The starting design is a 118-residue nanobody (VHH), modelled against a bacterial DUF5615 domain-containing protein, or possibly one domain of it. All structures and binding effects described here are inferred by computation, not observed in experiments.

Target sequence: MSQLILDDQLDVTEVLVPIRKWITAQRLQDLRPGELVRDDRVPEILLTLQSPTFVTIDQDFWDVRLCHPDYCILYFALRDDQQEILPGLLRTLLRRQEFRSRATRMGKVARVGTKAVAYWEFRVRLLKSIQWKIRRRR

Starting nanobody: QVQLQESGGGLVQAGGSLRLSCAASAAGSRLLYAGWYRQAPGKERAAAAAAYKNGGTYAADSVKGRFTISRDNAKNTVYLQMNSLKPEDTAVYYCAAVFDDDDDPAYWGQGTQVTVSS

Co-folded model of the target and the binder:
């Protein structure tokens, strides 16, 4: 249903609400009300959904072993106090061909930084990267 | 600027062992992730093994139980111990790495040839 599934540690006001203005999104706890979902169970839950993109700031999710053709994991390399940056960074990422569509994202596990993205694809699990430059206007 | 240098490749008979090394000349930054990739003639480059910051490891099914990855964080060096080598392990092996505070693209070594004869 929703394209994006947000990790429970992500702030509603700073992250979920801004994201929902332009893409369907819900939190992991909305799928499992009243349940504490451990990190190691997240992949199983994603496999019950239709082509989900999981969004997190937990570096443990940037793990080549998590690659799977039926979901995408986006790990944003941000501190907990930097969550306000995530919606804009996500929008920039999804403008890239490599991440634009739900289908194109499947099988990717990515580390998204402010200047570059490093990611694996499921089939060959080759580490790939995209450099993006934040161009400063005068 | 970070540079990765692989070493330890060569010719070995089937059943033998090799140890590959990947040394990073990276100032001040902690190695977040390192992986060994291989490319056999006519095939795509694929992951063989990887080590994570928190001690977890990955090994492709074709090398599980035979290849062991390890790290020496003080030296920014990653090792791949390859045991029970088979002719199908013949490939160019590449090291790839990502550093904790580095926004640059992932770094790749030049590759080292491993040839396993029957």
């Amino acid at each position: 249903m929703s394209q994006l599934i947000l990790d429970d540690q992500l702030d509603v006001t700073e992250v979920l609400v801004p994201i929902r203005k332009w893409i369907t999104a819900q939190r992991l706890q909305d799928l499992r009300p009243g349940e504490l979902v451990r990190d190691d169970r997240v992949p199983e839950i994603l496999l019950t959904l239709q082509s989900p993109t999981f969004v997190t700031i937990d570096q443990d999710f940037w793990d080549v072993r998590l690659c799977h053709p039926d979901y995408c994991i986006l790990y944003f390399a941000l501190r907990d106090d930097q969550q306000e940056i995530l919606p804009g960074l996500l929008r920039t990422l999804l403008r890239r061909q490599e991440f634009r569509s739900r289908a194109t994202r499947m099988g990717k596990v990515a580390r998204v930084g402010t200047k570059a993205v490093a990611y694996w694809e499921f089939r060959v699990r080759l580490l790939k990267s995209i450099q993006w430059k934040i161009r400063r206007r005068r | 600027q970070v540079q990765l240098q692989e070493s330890g490749g060569g010719l070995v008979q089937a059943g033998g062992s090799l140890r590959l090394s990947c040394a990073a000349s990276a100032a001040g930054s902690r190695l977040l992730y390192a992986g060994w990739y291989r490319q056999a003639p006519g095939k795509e480059r694929a992951a063989a093994a990887a080590a994570y910051k928190n001690g977890g490891t990955y090994a492709a099914d074709s090398v599980k139980g035979r290849f062991t990855i390890s790290r020496d964080n003080a030296k920014n060096t990653v090792y791949l111990q390859m045991n029970s080598l088979k002719p199908e392990d013949t490939a160019v092996y590449y090291c790839a790495a990502v550093f904790d505070d580095d926004d640059d693209p992932a770094y790749w070594g030049q590759g080292t040839q491993v040839t396993v004869s029957s």

Residues are numbered sequentially along each chain, not by an antibody scheme. The nanobody uses its framework as well as its three CDR loops. Framework residues Tyr37, Glu44, Arg45, Ala47 and Trp108 lie along the target loop from Val124 to Leu127, while CDR2 meets the target between Gln59 and Arg65. From CDR1, Leu32 rests against target Arg111, and Tyr33 against target Trp62 and Trp120. CDR3 reaches target Trp62, Lys115, Leu127 and Gln131.

Each mutant is made from, and compared with, the best design so far, called the working design.

## Mutant 1: p.Val98Phe

The CDR3 replacement p.Val98Phe scores far below the starting design. Valine lays a small, branched hydrocarbon against target Trp62, whereas with phenylalanine the nanobody cannot be placed reliably. The ring may be too bulky for the site.

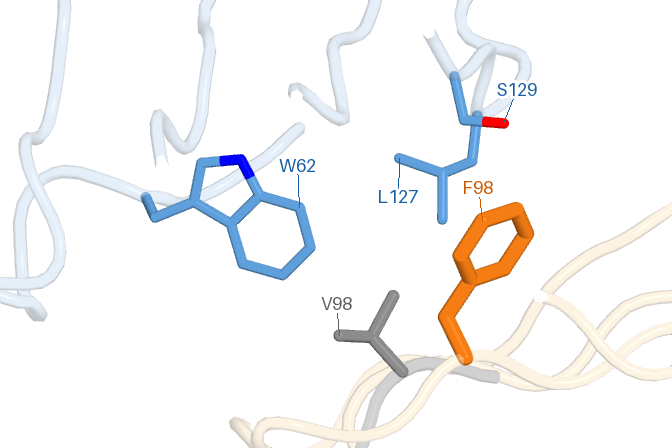
Close-up of p.Val98Phe, with the old side chain gray, the new one orange, and target Trp62, Leu127 and Ser129 blue. These views use one predicted model apiece and draw its polar contacts as dashes; the text counts only contacts that most of the models share.

## Mutant 2: p.Val98Glu

At the same position, p.Val98Glu is expected to hurt greatly. No dependable model of the complex emerges. Glutamate is longer than valine and charged, and stripping water from it beside target Trp62 is probably costly.

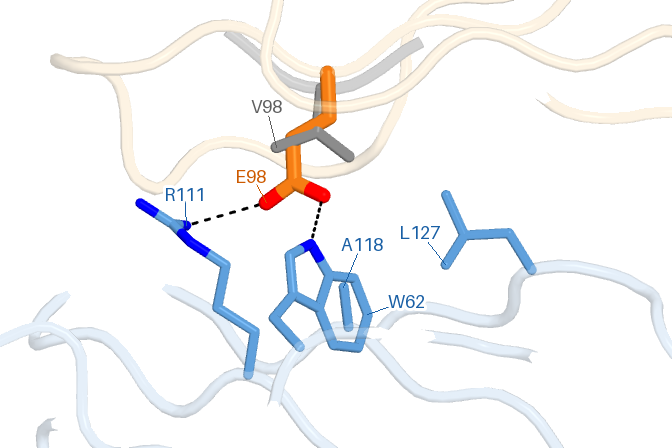
Replacement p.Val98Glu with target Trp62, Arg111, Ala118 and Leu127.

## Mutant 3: p.Val98Thr

By the score, p.Val98Thr is far inferior, and the nanobody's placement is again uncertain. Threonine has nearly valine's shape, with a hydroxyl in place of one methyl. This suggests that the contact with target Trp62 needs nonpolar character as well as a suitable size.

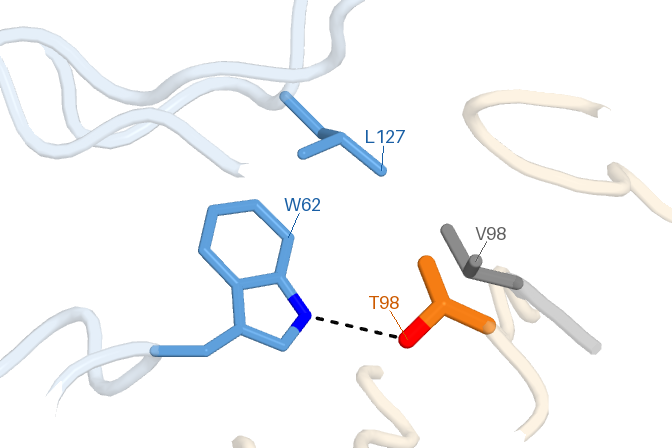
Replacement p.Val98Thr with target Trp62 and Leu127.

## Mutant 4: p.Tyr33Phe, p.Tyr58Arg and p.Pro105Met

Together, p.Tyr33Phe, p.Tyr58Arg and p.Pro105Met score far below the starting design, which remains the working design. Beforehand, Tyr33 touches target Trp62 and Trp120, and Pro105 touches target Gln131. Tyr58 lies against target Val64, Arg65 and Arg125, hydrogen-bonding to the last.

The mutant gives no trustworthy structure. An arginine at 58 might be repelled by the target's arginines, and losing proline might loosen CDR3, but no single replacement can be blamed.

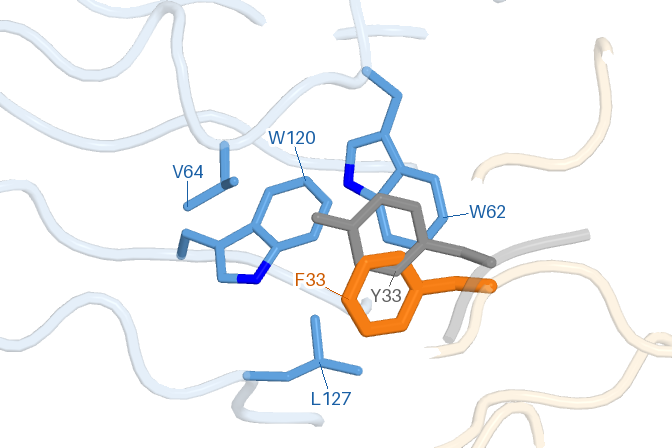
Replacement p.Tyr33Phe with target Trp62, Val64, Trp120 and Leu127.

## Mutant 5: p.Ala50Pro

In CDR2, p.Ala50Pro is expected to help, and this mutant becomes the working design. Alanine only grazes target Val64 and proline makes no lasting contact, so the effect seems indirect, perhaps through a more constrained backbone.

Elsewhere, binder Tyr37 trades its hydrogen bond with target Trp120 for one with the Arg125 backbone. Val98 gains contact with target Leu127, and Asp100 forms a salt bridge with target Arg111. In exchange, Ala47 leaves target Arg125, and Tyr52 loses its hydrogen bond to target Asp63.

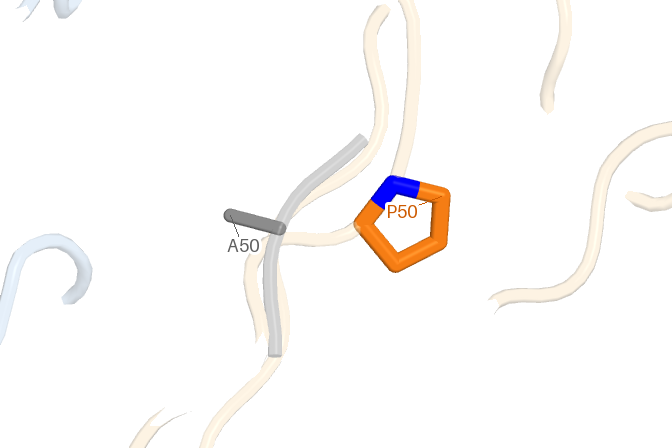
Replacement p.Ala50Pro, with the old binder laid onto the new pose and no target residue near enough to draw.

## Mutant 6: p.Leu32Asp

The CDR1 replacement p.Leu32Asp scores far below the working design. Leucine rests on target Arg111, where an acid might seem a natural partner, yet the aspartate mutant has no convincing placement. Arginine also offers a hydrocarbon stem and a flat face, which leucine probably covers better than a short, charged side chain can.

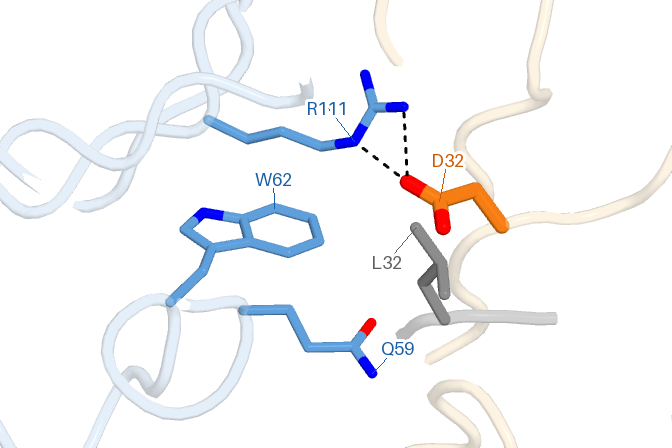
Replacement p.Leu32Asp with target Gln59, Trp62 and Arg111.

## Mutant 7: p.Asp103Leu

In CDR3, p.Asp103Leu is expected to hurt severely. Asp103 forms a salt bridge with target Lys115 in the working design, and with leucine the complex is no longer well defined. Losing the charge pair is a likely cause.

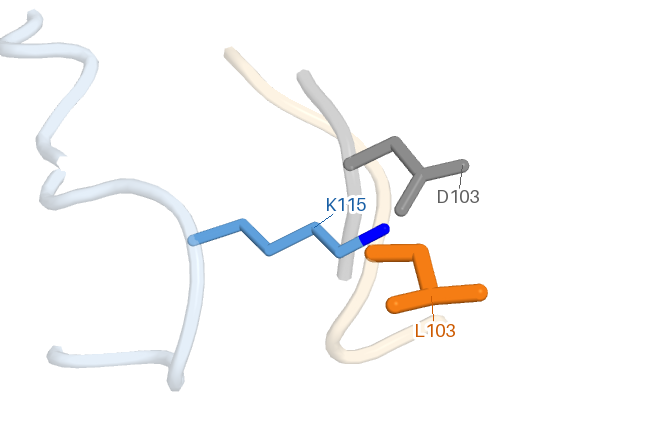
Replacement p.Asp103Leu with target Lys115.

## Mutant 8: p.Asn54Arg, p.Gly55Tyr and p.Asp100His

The combination of p.Asn54Arg, p.Gly55Tyr and p.Asp100His is far inferior by the score. In the working design, Asn54 and Gly55 make no consistent target contact, while Asp100 pairs with target Arg111. The mutant cannot be positioned with confidence. Removing the acid may matter, but so may adding positive charge or losing glycine's flexibility in CDR2, and these effects cannot be separated.

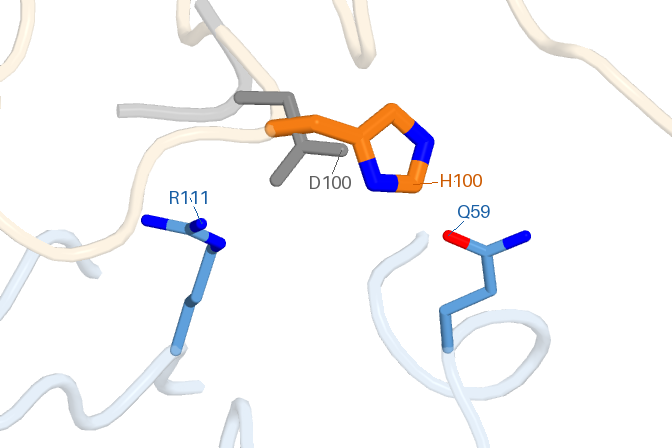
Replacement p.Asp100His with target Gln59 and Arg111.

## Mutant 9: p.Tyr58Asn

With p.Tyr58Asn, the nanobody scores below the working design. Tyrosine spans target Val64 and Arg125, whereas asparagine reaches only Arg125. The salt bridge from binder Glu44 to target Arg123 also disappears. A broad ring appears better suited to bridging these two target segments.

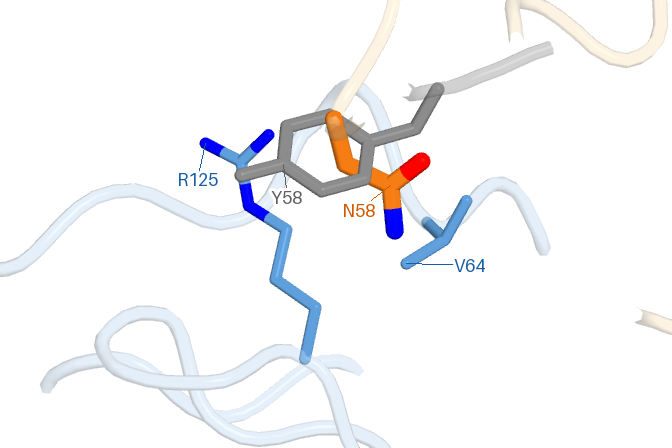
Replacement p.Tyr58Asn with target Val64 and Arg125.

## Mutant 10: p.Asp100Glu

The replacement p.Asp100Glu scores about level with the working design, so Asp100 stays. The salt bridge to target Arg111 gives way to a hydrogen bond from the Glu100 backbone, and binder Tyr37 stops packing against target Leu127. This particular salt bridge thus seems dispensable, at least while an acid remains here.

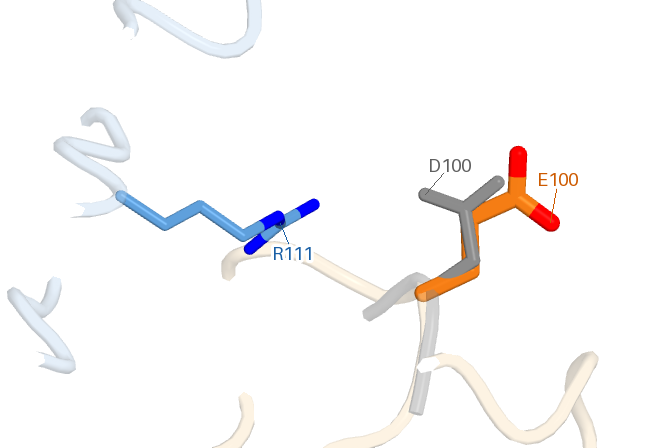
Replacement p.Asp100Glu with target Arg111.

## Mutant 11: p.Val98Leu

Back at position 98, p.Val98Leu is expected to hurt greatly. Valine now sits against target Trp62 and Leu127, and leucine leaves the binding geometry unresolved. Leucine is also nonpolar, but it is larger and branches farther from the backbone, so the site appears to select for shape too.

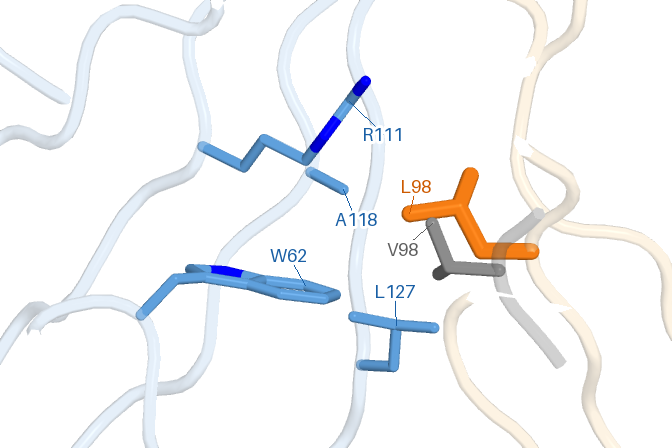
Replacement p.Val98Leu with target Trp62, Arg111, Ala118 and Leu127.

## Mutant 12: p.Lys53Arg

In CDR2, p.Lys53Arg is expected to make little difference and is not kept. Lysine hydrogen-bonds to the backbone of target Gln59 and Trp62, while arginine only brushes Asp60 and Trp62. The contacts do not explain why losing those bonds costs so little.

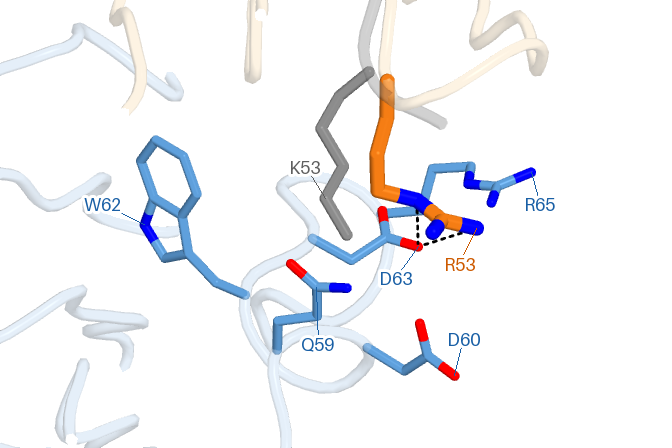
Replacement p.Lys53Arg with target Gln59, Asp60, Trp62, Asp63 and Arg65.

## Mutant 13: p.Tyr33Phe

On its own, p.Tyr33Phe is superior by the score, and it joins Pro50 in the working design. Tyrosine touches target Trp62, Trp120 and Leu127. Phenylalanine keeps the latter two, and binder Tyr37 gains packing against target Arg125.

This largely nonpolar patch plausibly prefers a ring without a hydroxyl. The result also shifts suspicion in mutant 4 toward the other two replacements, although that mutant lacks Pro50.

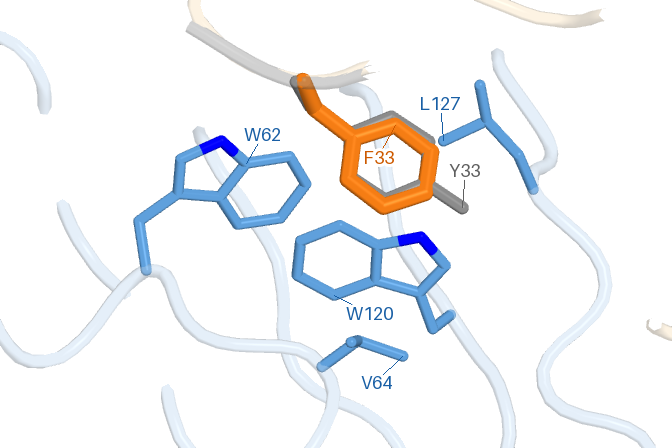
Replacement p.Tyr33Phe with target Trp62, Val64, Trp120 and Leu127.

## Mutant 14: p.Pro50Ala, p.Tyr52Asn and p.Asp104Asn

Combining p.Pro50Ala, p.Tyr52Asn and p.Asp104Asn gives a mutant that scores far above the working design and takes its place. Position 50 returns to alanine, again just skimming target Val64. Tyr52 has no persistent contact by this stage, whereas Asn52 sits against target Asp63 and hydrogen-bonds to it and to the Val64 backbone. Asn104 keeps the hydrogen bond that aspartate makes to target Gln131. New hydrogen bonds also join binder Lys53 to target Gln59, and binder Tyr58 to target Arg125.

A compact amide can both donate and accept hydrogen bonds, which makes Asn52 an attractive explanation. The gain, however, can only be assigned to the three replacements together.

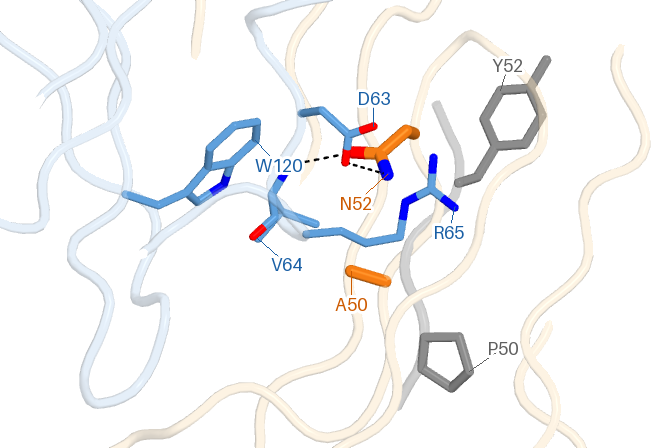
Replacements p.Tyr52Asn and p.Pro50Ala with target Asp63, Val64, Arg65 and Trp120, the old binder laid onto the new pose.

## Mutant 15: p.Phe33Val

By the score, p.Phe33Val is inferior, so phenylalanine stays. Its ring now reaches target Trp62, Val64, Trp120 and Leu127, while valine touches only the tryptophans. Binder Tyr37 regains a hydrogen bond to target Trp120, but loses its packing against Arg125 and its bonds to the Arg125 and Leu127 backbone. The smaller residue probably underfills the patch and lets its neighbour shift.

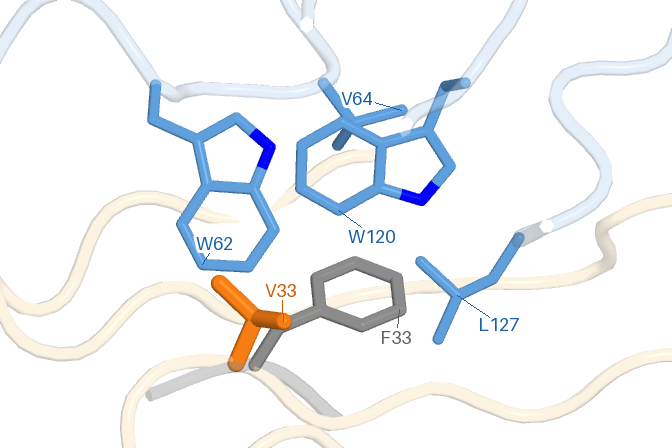
Replacement p.Phe33Val with target Trp62, Val64, Trp120 and Leu127.

## The final design

Mutant 14 is the best overall, differing from the start by p.Tyr33Phe, p.Tyr52Asn and p.Asp104Asn. It scores far above the starting design, and its interface is predicted with confidence.

Final nanobody: QVQLQESGGGLVQAGGSLRLSCAASAAGSRLLFAGWYRQAPGKERAAAAAANKNGGTYAADSVKGRFTISRDNAKNTVYLQMNSLKPEDTAVYYCAAVFDDDDNPAYWGQGTQVTVSS

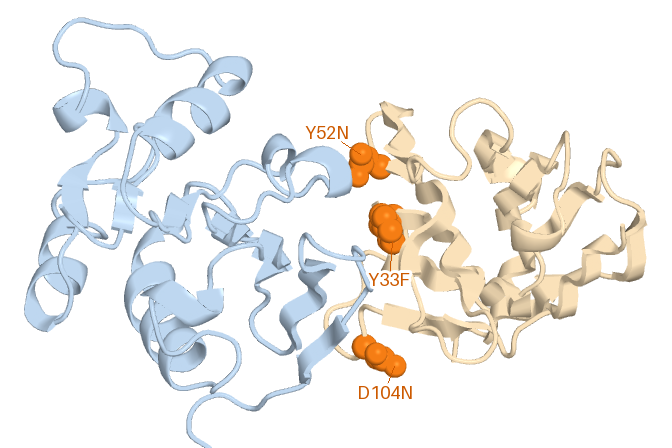
The whole final complex, with the target pale blue, the binder pale orange and the side chains that differ from the start as orange spheres.

## What this target wants from a binder

The predictions favor closely fitted nonpolar side chains on the target patch of Trp62, Val64, Trp120 and Leu127: phenylalanine at binder position 33 and valine at 98. Around that patch, they favor Leu32 against target Arg111, Tyr58 against target Arg125, an acid at 100 near Arg111, and Asp103 facing target Lys115. Asn52 beside target Asp63 and Asn104 beside target Gln131 are supported as a set with Ala50, while position 53 accepts lysine or arginine. Framework residues, including Tyr37, Glu44, Ala47 and Trp108, hold the target loop from Arg123 to Leu127 in the model, though no mutant tests them directly.

The predictions argue against larger or polar side chains at 98, small ones in place of the rings at 33 and 58, and removing the charge at 103. They also argue against trading Leu32 for an acid merely because a target arginine is nearby.